# Tuning a nanobody against a sigma-70 family factor

The target is a sigma-70 family RNA polymerase sigma factor from Actinomycetes, possibly just one domain of the full protein. Sigma factors direct bacterial RNA polymerase to promoters. The site is made of several helices and a loop near the target's C-terminus, and it mixes hydrophobic surface with charged side chains.

Target sequence: MPHEAPGEAPDDERRFTAIYDDCRQRVWAYAAARAGRQIADEVVSETFAVAWRRLRDVPDPPLPWLLGVARNVLRENHRAERRREAFAQELRRWTAESAGGITGDIAGDIADDVAERHAMLRALGALPEADREVLILVAWQGLTPRDAARVLGCSSAALRVRLHRARRRLRRAADDPPSDEAPARRAAQRPPVQIISEELS

The binder is a 117-residue nanobody, which starts as: QVQLQESGGGLVQAGGSLRLSCAASGSYINNNIMGWYRQAPGKQRELVAVIFMFLTNIADSVKGRFTISRDNAKNTVYLQMDSLRPEDTAVYYCNAEIIPFPSVDYWGQGTQVTVSS

Backbone model:
């Protein structure tokens, strides 16, 4: 559609605003999980700038398309080594903020509860980037294997193999956490994190 | 903007079962660490169960009796409570931690579970 006179902007602005409001947080979560919070803000900004310029190309539902754009922005403008380092820095900072707020005034049981919740995030951060990416798309964002394969530029069969491997590796990382933990978490052997099956579409 | 609506609490005899539900709006539950907490009168709030993606962790005090699960299509998390005991009597709260970094926590209003002997 050609560029319109001022009177047509309201329909485009309404549609863009709906897409932004529905998807912004999920695009941000994807980018932050890939590359950390600071890079995520930039990726969101760039992704939605593309979406505005190509608004007529944005499908319904828009999320897989938007994640594909975000992935391209990450790969073109942010090297894998930088993404990994930024993610690790953000995870360390977030863990320190949680521990710092707790150690000052809070009972050890509450600190243990927070640490257990965050152990799952640390396990995700410990994975190779390729494994983390597949889990983020399918398990976290809920994309079908077909849509996730499209985002990654691989076959559905290859994606299913990668997903199986990534799930196994996440379970192992969750069962044997790589981070330094507070001494209070050594009291008794904790049961391993249980893995539940995710349905694939 | 995230809203959590708990349901399914009530009065049940010891040995019975209940299923709590937490319906979420304003956030896709797979993007969150979702949890159930409980608080008995005069006690600290404690973690009961947590689910993130396909990983779960259940508190030792209820392991083997409680199960956490979710339905992505309904954007809802469940706590199945079996073999209930009087000491399980508490207000049960749903929690959503929006991740990643930094996290923001949202809490439901709580639902009362009372187990009579």
């Amino acid at each position: 559609m050609p560029h319109e006179a001022p009177g047509e902007a309201p329909d485009d602005e309404r549609r863009f605003t709906a897409i932004y409001d529905d998807c912004r947080q999920r695009v941000w979560a994807y980018a932050a999980a890939r590359a950390g919070r600071q890079i995520a803000d930039e990726v969101v900004s760039e992704t939605f700038a593309v979406a505005w310029r190509r608004l007529r190309d944005v499908p319904d539902p828009p999320l897989p398309w938007l994640l594909g754009v975000a992935r391209n922005v990450l790969r073109e403008n942010h090297r894998a080594e930088r993404r990994r380092e930024a993610f690790a820095q953000e995870l360390r900072r977030w863990t320190a903020e949680s521990a710092g707020g707790i150690t000052g005034d809070i009972a050890g049981d509450i600190a243990d509860d927070v640490a257990e919740r965050h152990a799952m995030l640390r396990a995700l951060g410990a994975l190779p980037e390729a494994d983390r990416e597949v889990l983020i798309l399918v398990a976290w964002q809920g994309l079908t294997p077909r849509d996730a394969a499209r985002v990654l530029g691989c076959s559905s069969a290859a994606l299913r193999v990668r997903l199986h491997r990534a799930r196994r590796r996440l379970r192992r990382a969750a069962d044997d956490p790589p981070s330094d933990e507070a001494p209070a978490r050594r009291a008794a052997q904790r049961p391993p994190v249980q893995i539940i099956s995710e349905e694939l579409s | 903007q995230v809203q959590l609506q708990e349901s399914g609490g009530g009065l049940v005899q010891a040995g019975g079962s209940l299923r709590l539900s937490c319906a979420a709006s304003g956030s896709y539950i797979n993007n969150n660490i979702m949890g159930w907490y409980r608080q008995a009168p005069g006690k600290q709030r404690e973690l009961v169960a947590v689910i993130f993606m396909f990983l779960t962790n259940i508190a030792d005090s209820v392991k083997g009796r409680f199960t956490i699960s979710r339905d992505n299509a309904k954007n809802t998390v469940y706590l199945q409570m079996d073999s209930l005991r009087p000491e399980d009597t508490a207000v049960y709260y749903c929690n959503a931690e929006i991740i990643p970094f930094p996290s923001v926590d949202y809490w439901g209003q709580g639902t009362q579970v009372t187990v009579s002997s």

No experiments stand behind these structures or binding outcomes; all are computed predictions. Residues are numbered sequentially along each chain, not by an antibody scheme.

At the start, the nanobody's first binding loop, CDR1, lies against target Trp140. CDR2 meets a group of target leucines and pairs its backbone with the C-terminal loop, while CDR3 reaches target Trp28, Arg117 and Trp140. Each variant is made from the best design so far, the current lead, and compared with it.

Variant 1. Would P100M make the binder better? Prediction: probably not; it looks unchanged. In CDR3, Pro100 rests against target Trp28, Ala29, Ala32 and Trp140. Methionine keeps Trp28 and Ala32 but exchanges the other two for Phe87 and Glu90, apparently an even trade. The starting design remains the current lead.

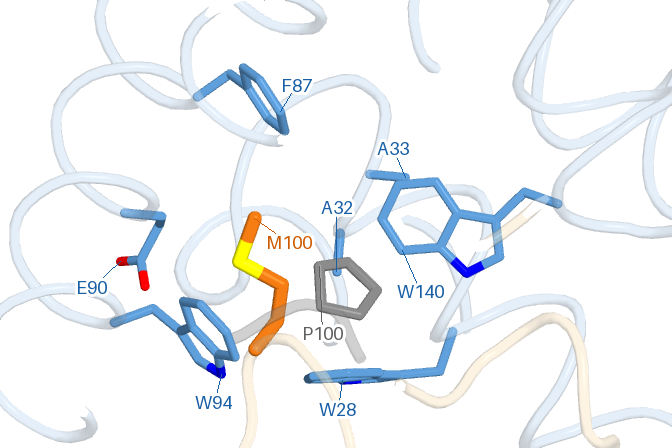
P100M near target Trp28, Ala32, Phe87 and Glu90, with the old side chain gray, the new one orange and target residues blue. Throughout, dashed lines are the polar contacts of just the one model drawn; the discussion ignores those that don't recur across predictions.

Variant 2. Assume Y28F+L55F+S103V were introduced. Is binding predicted to drop? Prediction: yes, it drops. In the current lead, binder Tyr28 touches target Arg26, Gln141 and Gly142, binder Leu55 sits among target Met120, Leu170, Val193 and Ile195, and binder Ser103 has no regular partner. The variant cannot be placed reliably. Phenylalanine may crowd position 55, but no substitution is isolated.

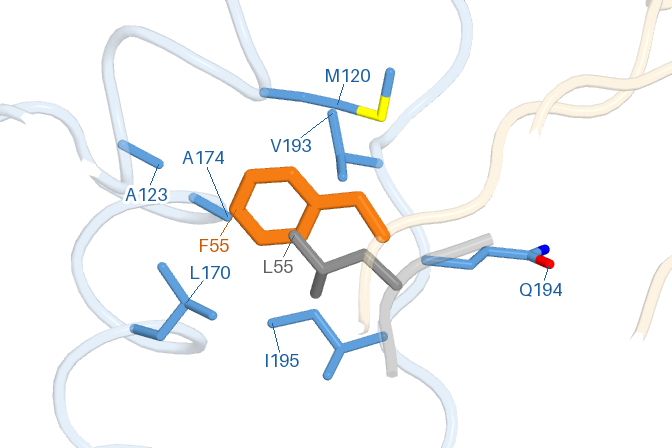
L55F among target Met120, Leu170, Val193 and Ile195.

Variant 3. Does V50A+I99V+P100R hurt or help binding? Prediction: it hurts. Before the change, binder Val50 grazes target Arg117 and Met120, and binder Ile99 and Pro100 both meet target Trp140. The new contacts are uncertain. Arginine's charge may suit proline's nonpolar surroundings poorly, though the two shortened side chains could also contribute.

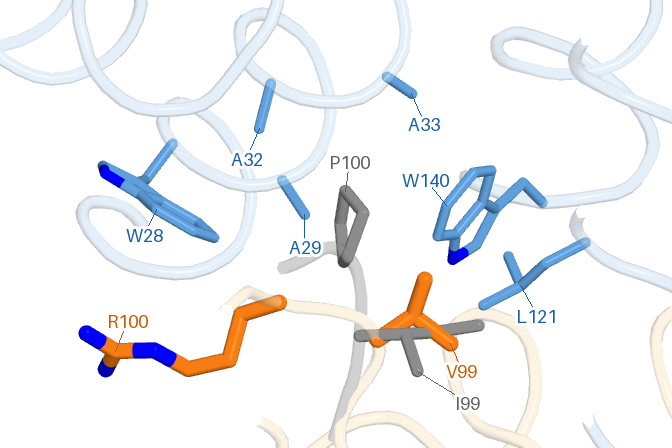
P100R and I99V laid onto the earlier pose, near target Trp28, Ala29 and Trp140.

Variant 4. How does V50K+P100K+S103K bind compared with the current lead? Prediction: far more weakly. No dependable binding geometry emerges. Three new positive charges arrive, one where binder Val50 approaches target Arg117 and one at the hydrophobic patch around target Trp28. Repulsion and the cost of burying charge are plausible causes.

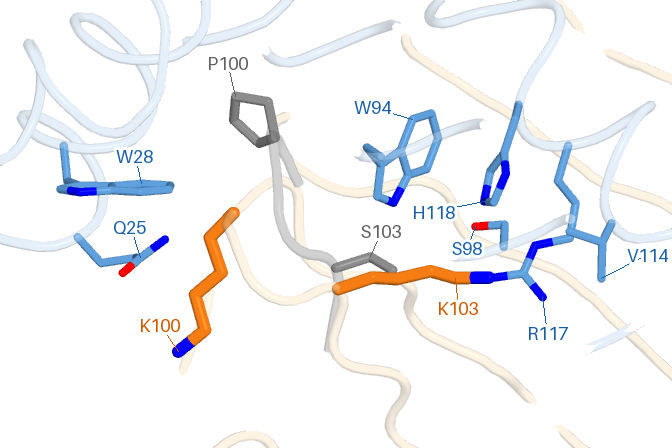
P100K and S103K laid onto the earlier pose, near target Trp28, Trp94 and Arg117.

Variant 5. Does binding get worse or better with F52T? Prediction: much worse, most likely. The ring of Phe52, in CDR2, lies against target Leu121 and Leu124. Threonine is small and partly polar, so it probably cannot cover those leucines, although the model gives no trustworthy placement for the variant.

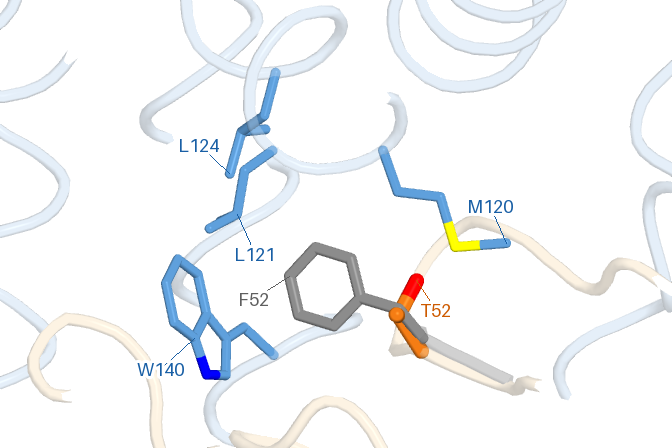
F52T laid onto the earlier pose, beside target Met120, Leu121, Leu124 and Trp140.

Variant 6. Is N30Y+I33V+M53V affinity-enhancing, affinity-reducing or affinity-neutral? Prediction: affinity-reducing. In the current lead, binder Asn30 bonds to target Trp140, binder Ile33 touches target Arg117, and binder Met53 spans target Leu135, Ala139 and Trp140. The shorter valines may leave gaps, but the variant's position is too uncertain to tell.

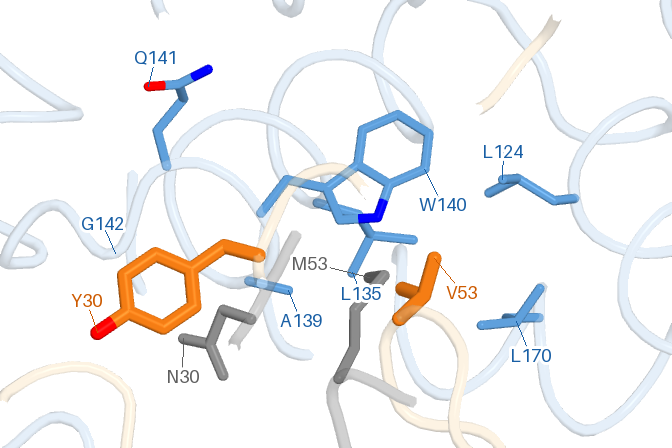
M53V and N30Y near target Leu135, Ala139 and Trp140.

Variant 7. Would Y28N+E97L+I99V make the binder better? Prediction: probably not; it looks about the same. Binder Asn28 loses tyrosine's contacts, and binder Leu97 still touches target Arg117 but gives up the salt bridge. Binder Val99 stays against target Trp140. Gains elsewhere, including a hydrogen bond from framework Tyr37 to target Asp113, may compensate. The starting design still leads.

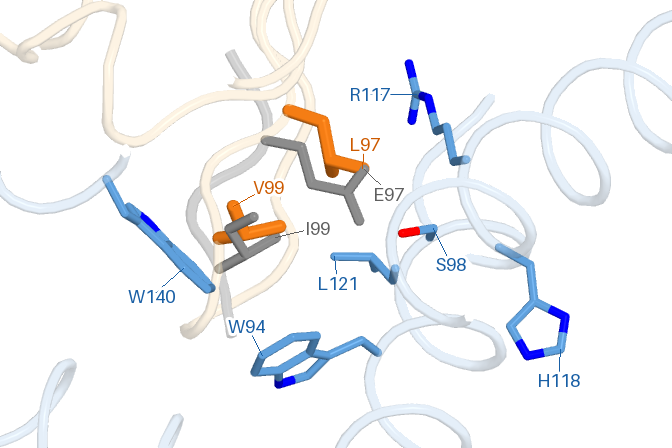
I99V and E97L near target Arg117, Leu121 and Trp140.

Variant 8. Assume N31M were introduced. Is binding predicted to drop? Prediction: no, it rises. This CDR1 position gives up a side-chain hydrogen bond to target Trp140 but keeps its backbone bond and packing there, and methionine also reaches target Arg26. The nanobody shifts, bringing its Phe54 and Leu55 against target Leu163 and Ala174, respectively. The extra packing may outweigh the losses, which include a backbone bond to target Ile196. N31M is carried forward.

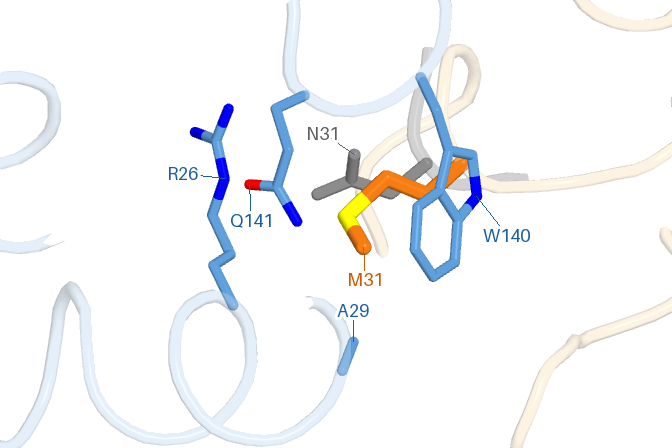
N31M beside target Arg26, Ala29 and Trp140.

Variant 9. Does N30D hurt or help binding? Prediction: it hurts a great deal. Binder Asn30 hydrogen-bonds to the backbone of target Trp140, whereas aspartate hardly contacts that residue. The side chains are similar in size, so the likely problem is replacing an amide that can donate a hydrogen bond with a charged group that cannot.

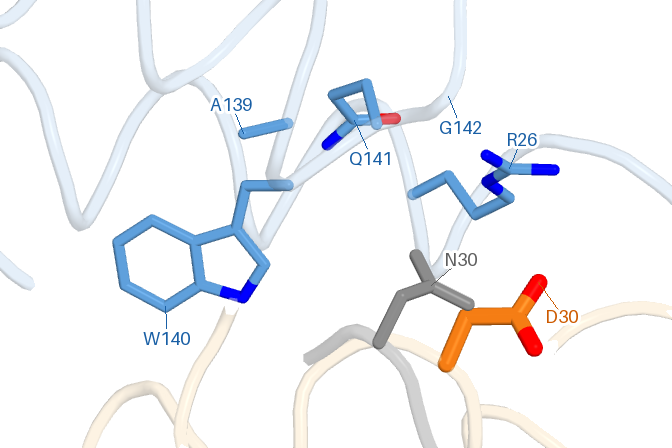
N30D beside target Ala139, Trp140 and Gln141.

Variant 10. How does L55K bind compared with the current lead? Prediction: far more weakly. Binder Leu55 nestles among target Met120, Leu170 and Ala174, and with lysine the complex has no convincing arrangement. This hydrophobic pocket probably offers too little in return for stripping water from a charged amine.

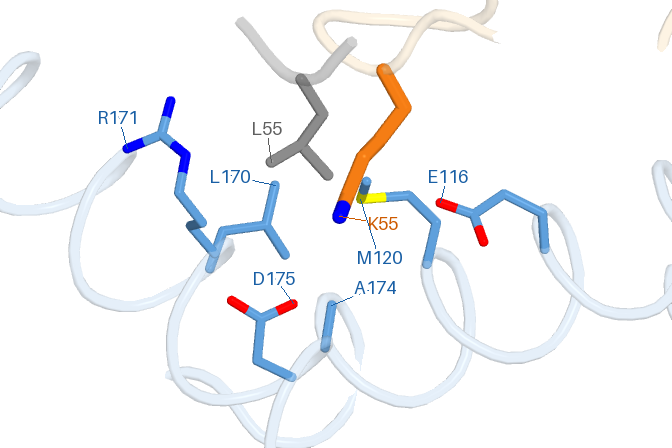
L55K among target Met120, Leu170, Arg171 and Ala174.

Variant 11. Does binding get worse or better with I99V+P100L+D105E? Prediction: better, most likely. In CDR3, Glu105 forms a salt bridge with target Arg117, which the shorter aspartate only brushes, and binder Val99 settles against target Trp140. Binder Leu100 makes less contact than proline and loses a backbone bond to target Arg37. The salt bridge is an attractive explanation, but its share cannot be separated out. All three substitutions join the current lead.

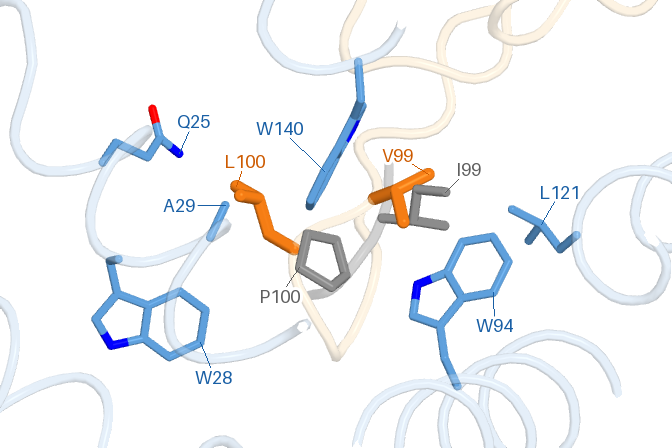
P100L and I99V near target Trp28, Ala29 and Trp140.

Variant 12. Is P102L affinity-enhancing, affinity-reducing or affinity-neutral? Prediction: affinity-reducing. Pro102, in CDR3, only skims the target's Arg37, Trp94 and Glu97, and leucine makes similarly faint contact with Arg37 and Glu97. These contacts do not explain the decline.

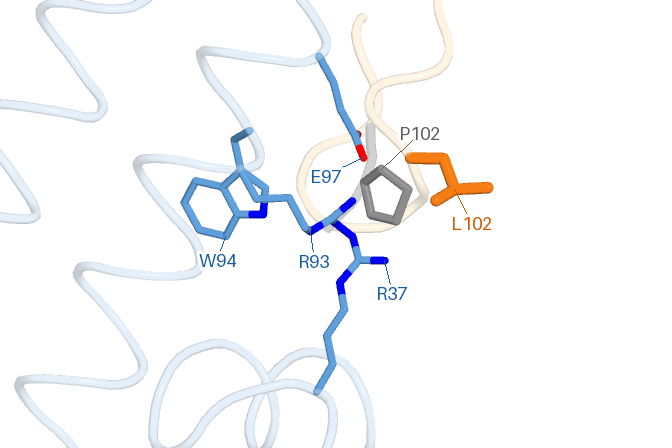
P102L near target Arg37, Trp94 and Glu97.

Variant 13. Would M53V+E97Y+E105F make the binder better? Prediction: probably not; it looks worse. The two aromatic residues find new packing, but both of the binder's salt bridges to target Arg117 disappear. Binder Val53 gains target Leu170 while losing methionine's contacts with Leu124 and Leu135. Either the lost charge pairing or the shorter reach could be responsible.

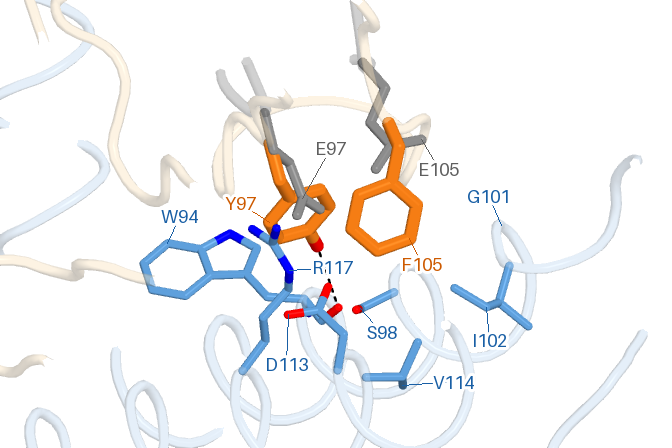
E97Y and E105F near target Ser98, Ile102, Val114 and Arg117.

Variant 14. Assume I33L+N57K+P102L were introduced. Is binding predicted to drop? Prediction: yes, it drops. In CDR2, Lys57 turns asparagine's faint contact with target Glu116 into a salt bridge. However, binder Leu33 loses isoleucine's contact with target Trp94, and binder Leu102 remains at the fringe. The new charge pair seems insufficient in this combination.

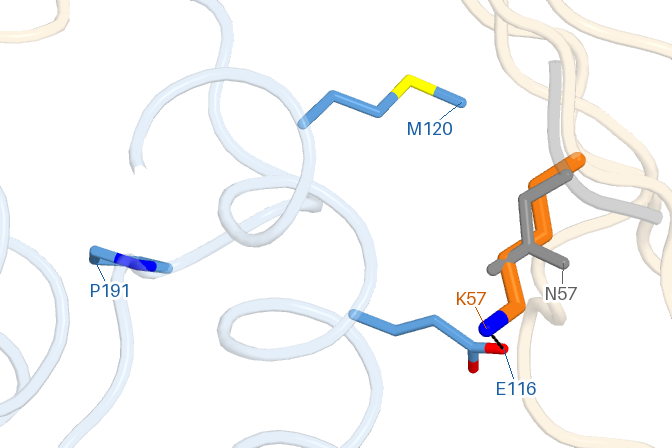
N57K near target Glu116, Met120 and Pro191.

Variant 15. Does N57K+E97L+P102L hurt or help binding? Prediction: it helps. The nanobody repositions, and its Leu102 now packs against target Glu90, Leu91, Trp94 and Leu121. Binder Lys57 pairs with target Glu116 and bonds to the backbone of target Pro192. Binder Leu97 trades glutamate's polar bonds for packing on target Arg117, while binder Asn30 gains bonds to target Ala139 and Trp140. Since P102L alone is unfavorable, the substitutions probably depend on one another. All three are carried forward.

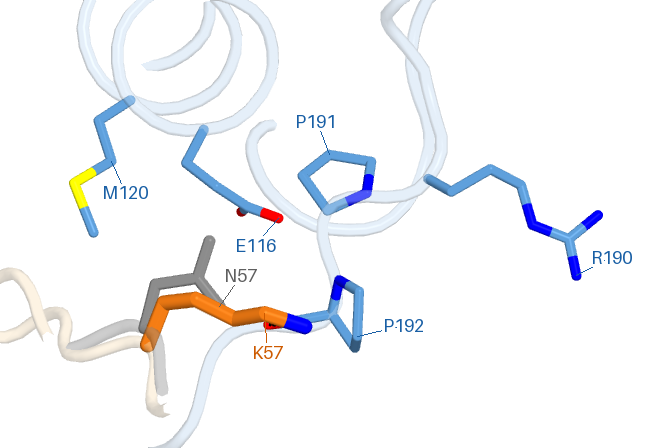
N57K near target Glu116, Met120 and Pro192.

Variant 16. How does L97Q bind compared with the current lead? Prediction: far more weakly. Glutamine keeps leucine's packing on target Arg117 and even adds a hydrogen bond, so the local contacts do not account for the result. The cost may lie in CDR1, where binder Asn30 loses bonds to target Ala139 and Trp140.

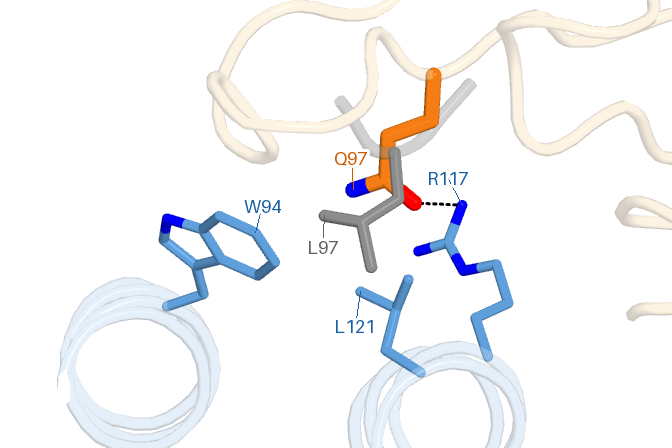
L97Q beside target Trp94, Arg117 and Leu121.

Variant 17. Does binding get worse or better with L55F+N95W+E105V? Prediction: much worse, most likely. Binder Leu55, which fits against target Met120, Leu170 and Arg171, becomes bulkier, as does binder Asn95 near target Arg117. Valine also cannot keep binder Glu105's salt bridge to that arginine. Crowding and lost charge pairing are both plausible, but the new contacts are unresolved.

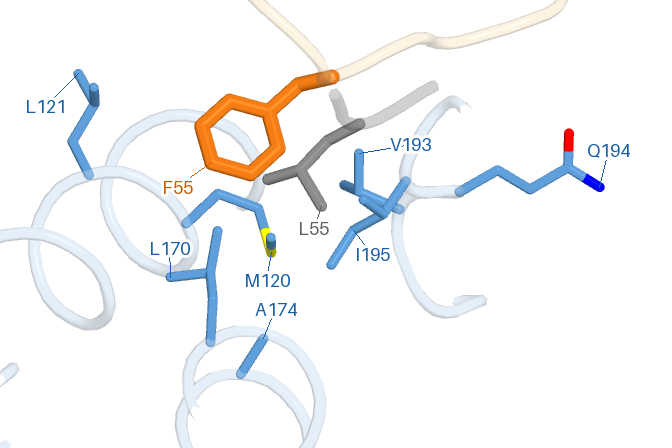
L55F among target Met120, Leu170, Ala174 and Val193.

Variant 18. Is L55M affinity-enhancing, affinity-reducing or affinity-neutral? Prediction: strongly affinity-reducing. Methionine retains target Met120 and Leu170 and exchanges Arg171 for Val193, while binder Asn30 loses packing on target Trp140. Such modest changes hardly explain so large a decline, though the pocket may prefer leucine's compact, branched shape.

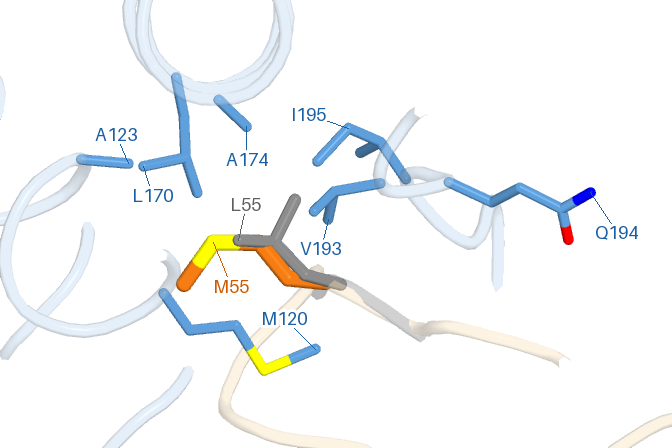
L55M among target Met120, Leu170 and Val193.

The best design overall is variant 15, which carries N31M+N57K+E97L+I99V+P100L+P102L+D105E and is predicted to bind far better than the start.

Final sequence: QVQLQESGGGLVQAGGSLRLSCAASGSYINMNIMGWYRQAPGKQRELVAVIFMFLTKIADSVKGRFTISRDNAKNTVYLQMDSLRPEDTAVYYCNALIVLFLSVEYWGQGTQVTVSS

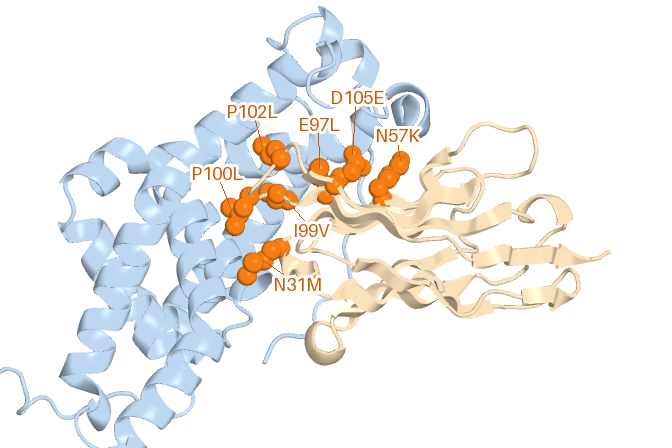
The whole final complex, with the target pale blue, the binder pale orange and side chains that differ from the start as orange spheres.

So what does this target want? The predictions favor broad hydrophobic contact supported by a few well-placed polar groups. In CDR2, binder Phe52, Met53, Phe54 and Leu55 cover target Met120, Leu124, Leu135 and Leu170, while binder Thr56 pairs its backbone with target Gln194. Single substitutions argue most clearly for phenylalanine at 52 and leucine at 55. Around target Trp140, the favored CDR1 has a hydrogen-bonding asparagine at 30 and a methionine at 31.

In CDR3, the predictions favor nonpolar side chains. Binder Leu97 lies on target Arg117, and binder Val99, Leu100, Phe101 and Leu102 together cover target Trp28, Phe87, Trp94 and Trp140. Charges suit places with an opposite partner, as binder Lys57 has in target Glu116 and binder Glu105 in target Arg117. These substitutions arrive in groups, so they are best kept together.

The predictions discourage charge at binder positions 30 and 55, a small polar residue at 52 and glutamine at 97. Less certainly, they disfavor positive charge at 100 and valine at 53. Hydrophobicity alone is not enough: methionine is a poor stand-in for leucine at 55, and leucine at 102 is favored only in a combination that brings it against the target.